The target is a DUF1795 domain-containing protein from Planctomycetota: MNTRHCLALVTTASVFSFAACDQAPAPKPPAPHGAATPAPAPAPAPSASATAAAPAIDPSTWKTSSSADDANTLEVAGFRAPKPASWVWTKPSVQFRTLQYAVAGDGDSTQSADFIVSVFLAGDGGPLDANIERWRSQFRVGDKPPDVIRSTKTLGPLQIELIELAGEYLSMGAVAPRADYLQLAAIVQANGRNVFFRLVGPKATVEANREAFMTLVDGIIPAN

The starting design is a 63-residue minibinder: MNRANLTKEEKEAEKVIAKKRADILFKQLQELKAKGLQKDPVYQKIFQEILQIMDFLYDIGRS

Predicted complex (target, then binder):
Amino acid sequence: MNTRHCLALVTTASVFSFAACDQAPAPKPPAPHGAATPAPAPAPAPSASATAAAPAIDPSTWKTSSSADDANTLEVAGFRAPKPASWVWTKPSVQFRTLQYAVAGDGDSTQSADFIVSVFLAGDGGPLDANIERWRSQFRVGDKPPDVIRSTKTLGPLQIELIELAGEYLSMGAVAPRADYLQLAAIVQANGRNVFFRLVGPKATVEANREAFMTLVDGIIPAN
Amino acid sequence: MNRANLTKEEKEAEKVIAKKRADILFKQLQELKAKGLQKDPVYQKIFQEILQIMDFLYDIGRS
């Protein structure tokens, strides 16, 4: 017990009568301005060349891969990453599907998976847990949503959340639930970008491409 | 409606309904964004609903 153990005394059910206890109405206001410090020489306006070794994100300069681009590399949201040449670019038809590839099943086109990149700016796309729960809700193991396999990877300055979900895939469309689906996802939140990389489809196809997916994630670098 | 038996025409009708709902939700997002409320729980909830609709539109479009 290094610090106070505030949970050690949270006797929740039996303290219903604690209404008279510590009801301090407001925490301390924000720290007052100690702005009376005799400031050193006036802070210069930030020098772009001195403080911006890399430019701030400017989505207008980003390249997004298409079928005309190198088959072993993708570029999206100011990132570059390796991919198998066998992943075939498909035109996005739905908003927030910024870049997508079809991933063929072994010997059976009905077993194809999708690799999808979604890009969000300015805090869009929402928090990690909300997206994980949305994806989790699309799967079932029996009558319940699956357990989430989750880990964090550090790749240089990037924190990458890895998420894995498996089970019956609950299409909200006209099709019956799809057995034995797997989704691998990586969420990258960096410099005002929220970027989701997902590989989703039949479990056998996704498993056959797991190493390629992880090589892609491990190979994410700035495009410039 | 029985999802396993949707006809082509029924799938197209479902897409139209979902797209109209998404348009309403996008307008609501833009109003909240104009107020600087991108971190507000209401904004975040609406965004997740839009993303769920986008996942639905993709899935029904390929089935």

The binder lays its second helix across a site built largely from loops. Target F96 and F120 form a hydrophobic patch beside the D124–G125 loop, and binder F47 and L51 rest on it. Further along, binder D55 pairs with target R97, R134 and R198, while the end of the helix reaches target D114 and the loop running from S171 to R178.

Every structure here is predicted, and every verdict on binding is computed from those models rather than measured. Each design is made from the best one so far, called the reference, and compared with it.

The first design makes F47M and R62M in the second helix. F47 lies against target F96, F120, D124 and G125, and R62 forms a salt bridge with target D114 near the like charge of R178. Following these changes, the binder is predicted to bind about as tightly as the reference, and neither is kept. M47 loses F120 and M62 only grazes D114, but the binder shifts and brings its I50 onto target F96. That contact, or relief of the repulsion, may offset the losses.

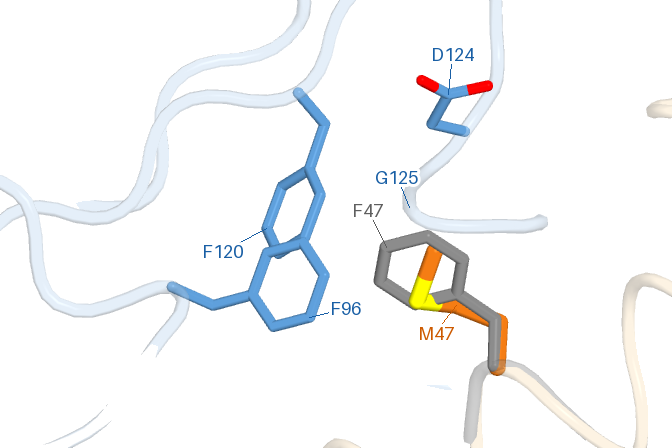
F47M beside target F96, F120, D124 and G125, with the old side chain gray, the new one orange and target residues blue. Only one of the repeated predictions is pictured each time, with dashes for its possible hydrogen bonds; the discussion ignores those that don't recur across predictions.

Next come K19R and D59E. K19, in the first helix, has no steady partner, while D59 hydrogen-bonds to target S171 and pairs with R178. Relative to the reference, the changes make a better predicted binder, which becomes the new reference. R19 remains unengaged, whereas E59 keeps the salt bridge and lies against target G173 and A174. Its extra methylene may suit this loop, although the shifted binder also gives up contacts, including the bridge from its D55 to target R198.

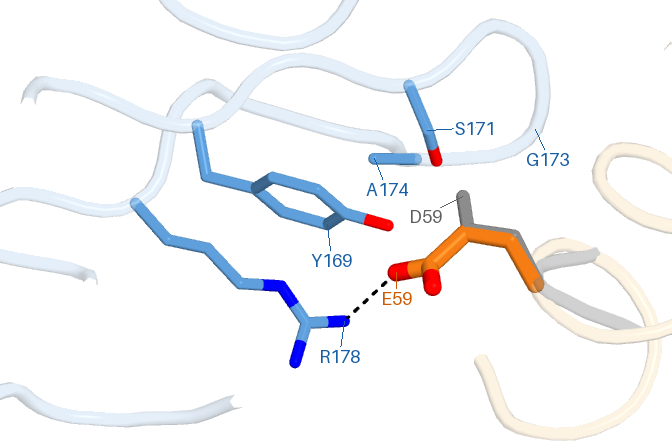
D59E with target Y169, S171, G173, A174 and R178.

R3L and F47I replace an N-terminal arginine that hydrogen-bonds to the backbone of target M172, and the ring on the hydrophobic patch. Set against the reference, this design's computed binding is judged worse. L3 meets target G173 and V175, while I47 keeps F96 and G125 but loses F120 and D124. A short, branched side chain probably spans the patch poorly, though the missing backbone bond may also matter.

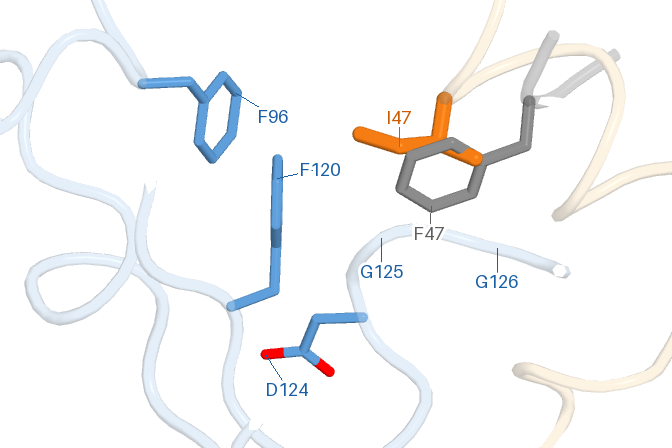
F47I with target F96, F120 and D124 to G126.

K33N and Q52F alter a first-helix lysine that pairs with target D124 and a second-helix glutamine resting on target R134. The predicted outcome is a loss of affinity. F52 still rests on R134, but N33 finds no lasting partner. The lost salt bridge is the likelier cause, since asparagine has neither lysine's reach nor its charge.

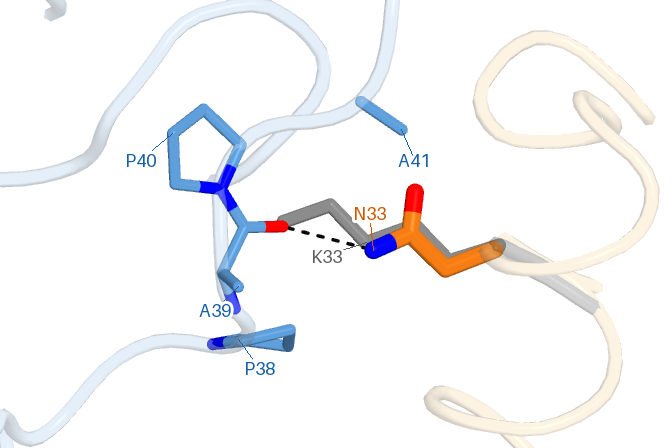
K33N with target P38, A39, P40 and A41.

L57F and E59N sit late in the second helix, where L57 grazes target V94 and E59 contacts target G173, A174 and R178. Swap them in and the binder is expected to end up weaker. F57 gets no better hold on V94, and N59 hydrogen-bonds to target S171 but loses the glutamate's contacts. This suggests that a neutral hydrogen bond is a poor substitute for an acid facing R178.

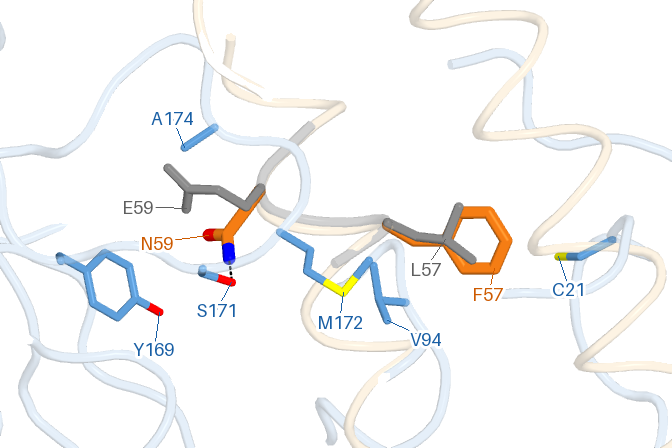
E59N and L57F with target V94, Y169, S171, M172 and A174.

R19L replaces an arginine with no steady contact, and F47M again replaces the ring lying on target F96, F120, D124 and G125. Against the target, this design is predicted to perform far worse than the reference. L19 only brushes target P30 and P32, M47 retains just G125, and binder Q38 loses its hydrogen bonds to target A122 and D124. Methionine was tolerated in the first design, where it still reached F96, so its cost may depend on the pose and the accompanying changes.

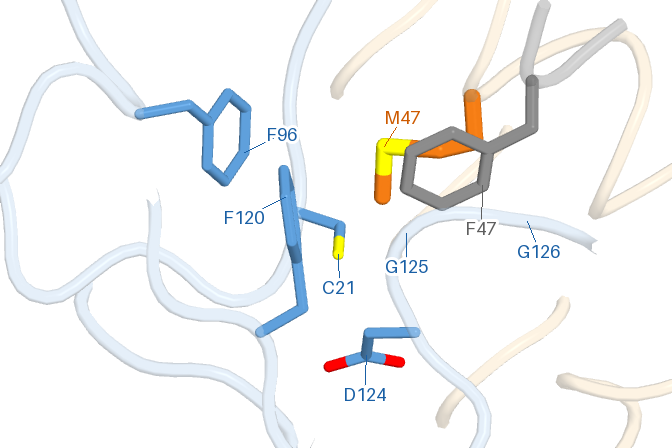
F47M with target F96, F120 and D124 to G126.

F26L and F47W change two rings that share target F96. F26 also touches target Q95 from the first helix, and F47 reaches target F120, D124 and G125. Following these changes, the binder is predicted to bind more tightly, and both are carried forward. L26 stays on F96. W47 keeps all the phenylalanine's partners, adds target G126 and hydrogen-bonds to D124, although binder Q48 loses its bond to the G125 backbone. The indole plausibly suits a spot that is hydrophobic on one side and polar on the other, but its effect is not separated from that of F26L.

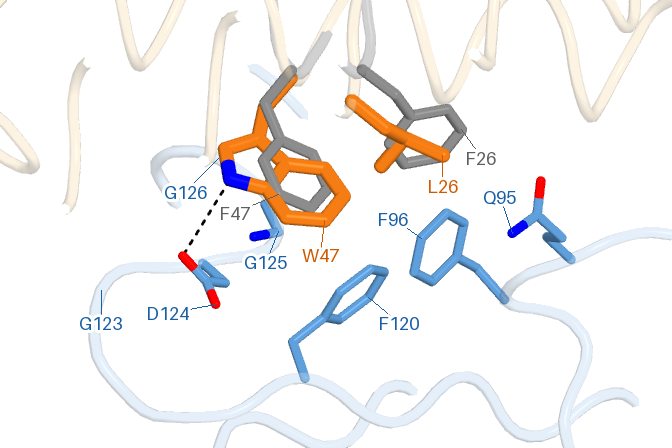
F47W and F26L with target Q95, F96, F120 and G123 to G126.

W47G and L51D act on neighboring helical turns. W47 covers the patch and the adjoining loop, and L51 contacts target F96, F120, G125 and R134. Relative to the reference, the pair makes a far poorer predicted binder. The model cannot place it reliably, so there are no new contacts to read. Removing the indole and putting a charge against two phenylalanines probably dismantles the hydrophobic center of the interface.

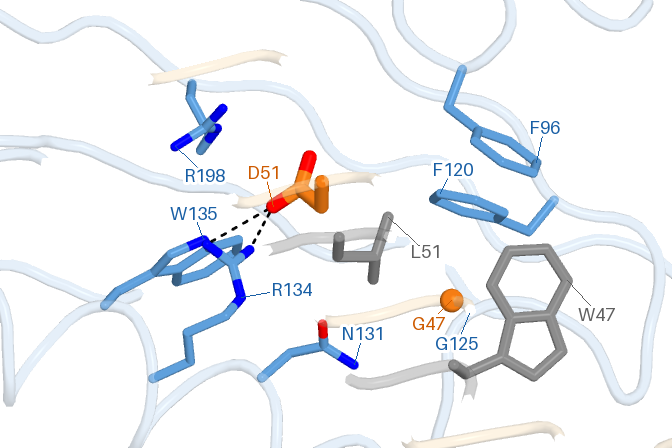
L51D and W47G with target F96, F120, G125 and R134.

W47M and Q48E replace that same tryptophan and the adjacent glutamine, which touches target A130 and hydrogen-bonds to R134. Modelled binding is judged far worse than that of the reference. M47 reaches target F96, F120 and G125 but loses D124 and G126, and binder Q38 also lets go of D124. E48 merely skims A130 and forms no salt bridge with R134. A looser hold on the D124 loop is a likely cause, though either change could contribute.

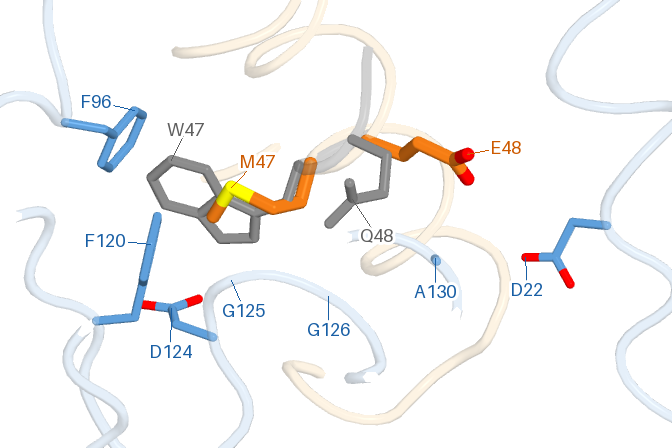
W47M and Q48E with target F96, F120, D124 to G126 and A130.

F56Y and Y58R lie further along the helix. F56 rests on target M172 and G173, while Y58 lies against target V94 and R97 and hydrogen-bonds to D114. The prediction is a large loss of affinity. Y56 keeps the same partners. R58 gains a salt bridge with D114, but leaves V94 and brings its positive charge close to R97. Repulsion and lost hydrophobic contact may outweigh the new ion pair, although a cost from the Y56 hydroxyl cannot be excluded.

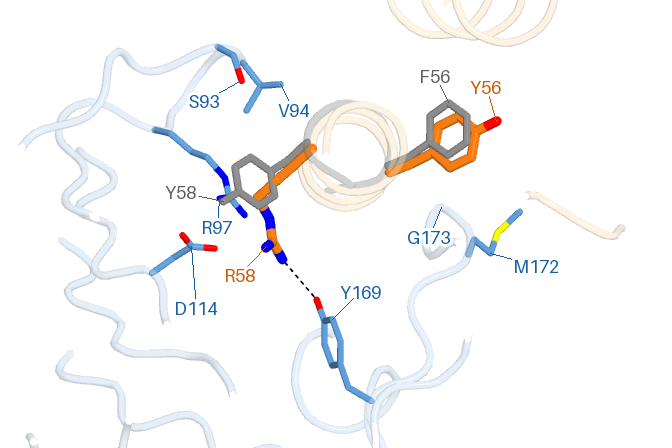
Y58R and F56Y with target V94, R97, D114, M172 and G173.

Q44F and Q48R replace two second-helix glutamines, the first on target P127 and the second on target A130 and R134. Swap them in and the binder is expected to bind much like the reference, which stays. F44 keeps the P127 contact, while R48 only brushes R134. The glutamine's hydrogen bond to R134 therefore looks dispensable, unless the new ring compensates for it.

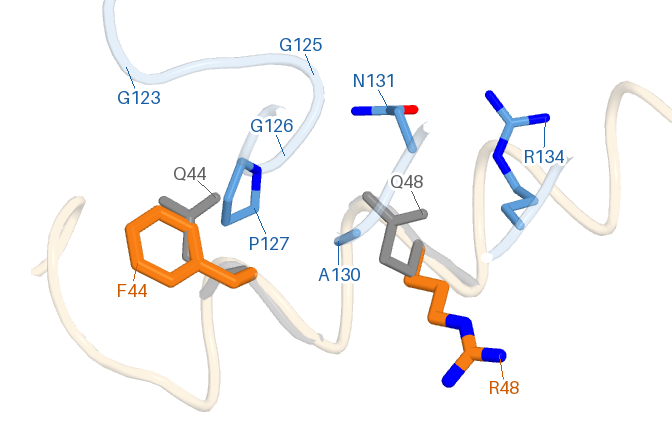
Q48R and Q44F with target P127, A130, N131 and R134.

R3Y and Q48I change an arginine that now just grazes target V175 and the same glutamine on target A130 and R134. Against the target, this design is predicted to perform better, and it becomes the reference. Y3 settles on target M172 and G173. I48 gives up the hydrogen bond and fits against target P127, A130 and N131. Both add packing, at separate parts of the site, and either or both could account for the gain.

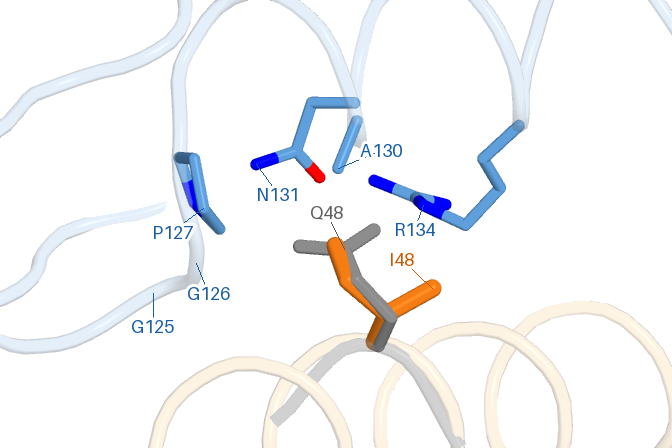
Q48I with target P127, A130, N131 and R134.

A4G removes a methyl group that touches target V175, and L25K puts a charge at a first-helix position with no steady contact. Following these changes, predicted binding is about as tight as before, and neither is kept. G4 scarcely reaches V175 and K25 finds no partner, so the alanine's contact appears to contribute little.

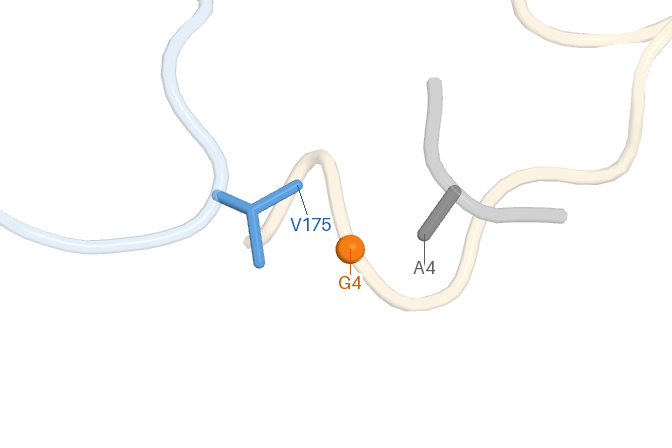
A4G with target V175.

A4P and Y58M replace that alanine on target V175 and the tyrosine that contacts target V94, R97 and D114. The result is an equivalent binder in the prediction, so the reference stands. P4 hardly touches V175, but binder N2 and Y3 gain hydrogen bonds to that loop's backbone. M58 keeps V94 and R97 without bonding to D114. Taken with Y58R, this suggests that uncharged bulk matters more at position 58 than a polar link to D114.

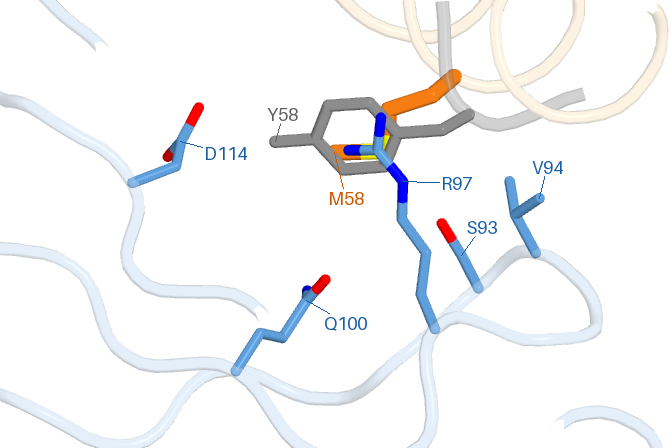
Y58M with target S93, V94, R97, Q100 and D114.

I24T and L29V trim the first helix, where I24 has no steady partner and L29 skims target P27. Computed binding is judged equivalent, and the reference is retained. Neither new residue engages the target. In the shifted pose binder W47 loses its hydrogen bond to target D124 and its contact with G126, which cautions against treating either as essential.

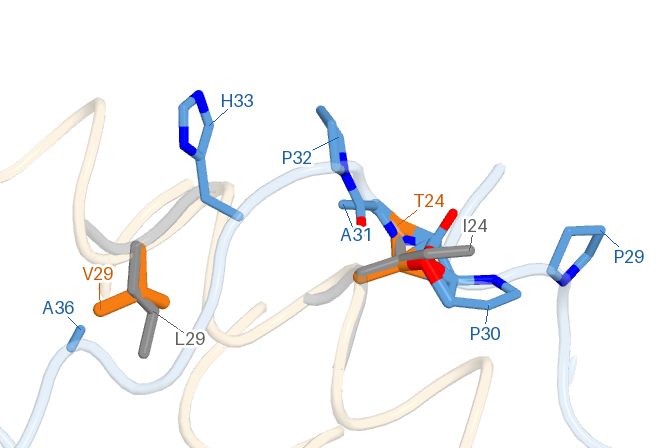
I24T and L29V with target P29 to H33 and A36.

I24V and Q30Y alter the same unengaged isoleucine and a first-helix glutamine that lies against target K28. The predicted outcome is essentially no change in affinity, and neither is adopted. V24 and Y30 make no lasting contact, so the K28 interaction seems to be worth little.

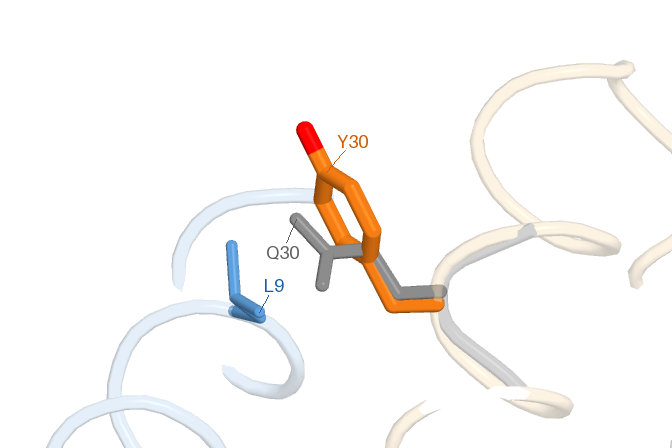
Q30Y with target L9.

L26I and Q30F replace the leucine on target F96 and that glutamine on target K28. With both swapped in, the modelled binder ends up binding like the reference, which stays. I26 still touches F96, and F30 has no steady partner. Position 26 apparently accepts either aliphatic shape.

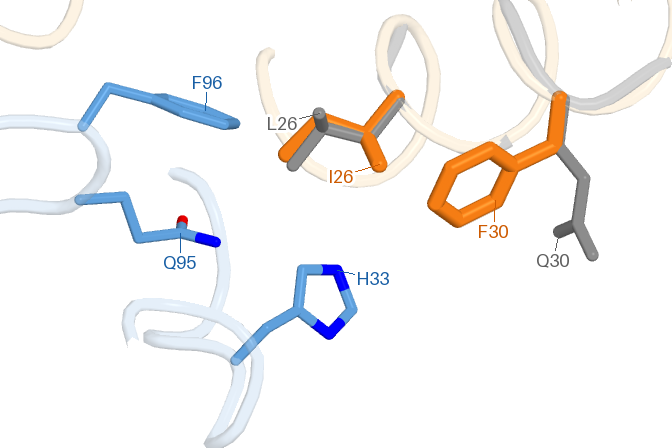
L26I and Q30F with target H33, Q95 and F96.

D23E lengthens a first-helix acid with no steady contact, and M54F replaces a second-helix methionine on target V94 and Q95. This design is predicted to perform on par with the reference and is not kept. E23 remains unengaged, F54 trades V94 for target F96, and binder D55 loses its salt bridge to target R97. The gains and losses may simply cancel.

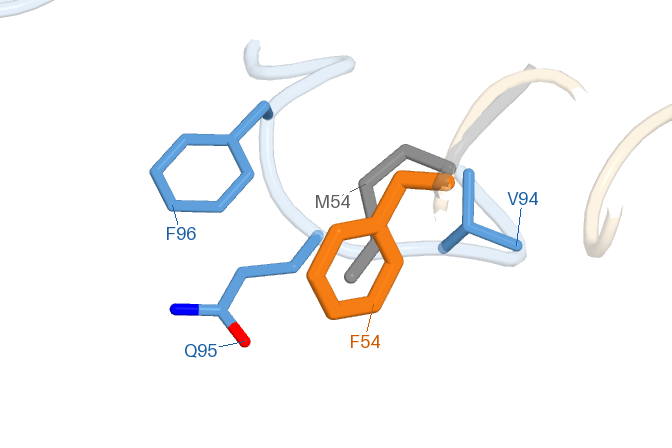
M54F with target V94, Q95 and F96.

The best design overall is the one that introduces R3Y and Q48I, on top of K19R, D59E, F26L and F47W. Its predicted binding is far better than that of the start, and its interface is modelled with confidence.

Its sequence is: MNYANLTKEEKEAEKVIARKRADILLKQLQELKAKGLQKDPVYQKIWIEILQIMDFLYEIGRS

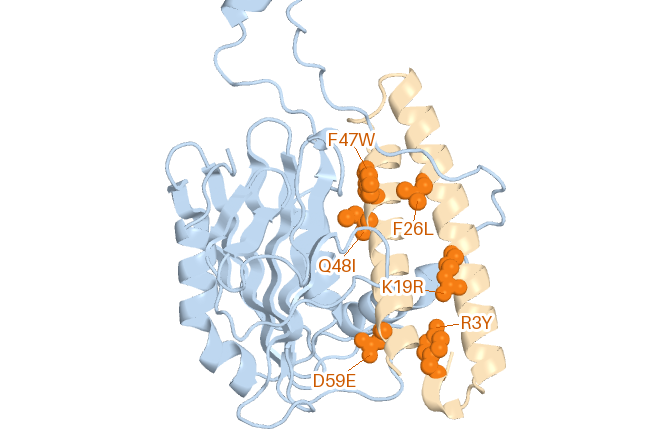
The final complex, with the target pale blue, the binder pale orange and side chains that differ from the start as orange spheres.

Because the changes come in pairs, the preference at any one position is an inference. The predictions favor a second helix centered on a large aromatic at binder position 47, preferably tryptophan, spanning target F96, F120 and the D124 loop. Binder L51 shares that patch, with an aliphatic residue at 26 and a hydrophobic one at 54 alongside. They also favor isoleucine at 48, against target P127, A130 and N131, together with tyrosine at 3 on the target's M172 loop.

Around this center, the favored designs match the target's charges: binder K33 faces target D124, binder D55 faces target R97 and R134, and binder E59 faces target R178. Binder position 58 suits a bulky, uncharged side chain over target V94 and R97, while positions 4, 23, 24, 25, 29 and 30 tolerate the changes tried without a predicted gain. The predictions argue against shrinking residue 47, placing an acid at 51 or possibly 48, removing the charge at 33 or 59, and setting a positive charge at 58 beside target R97.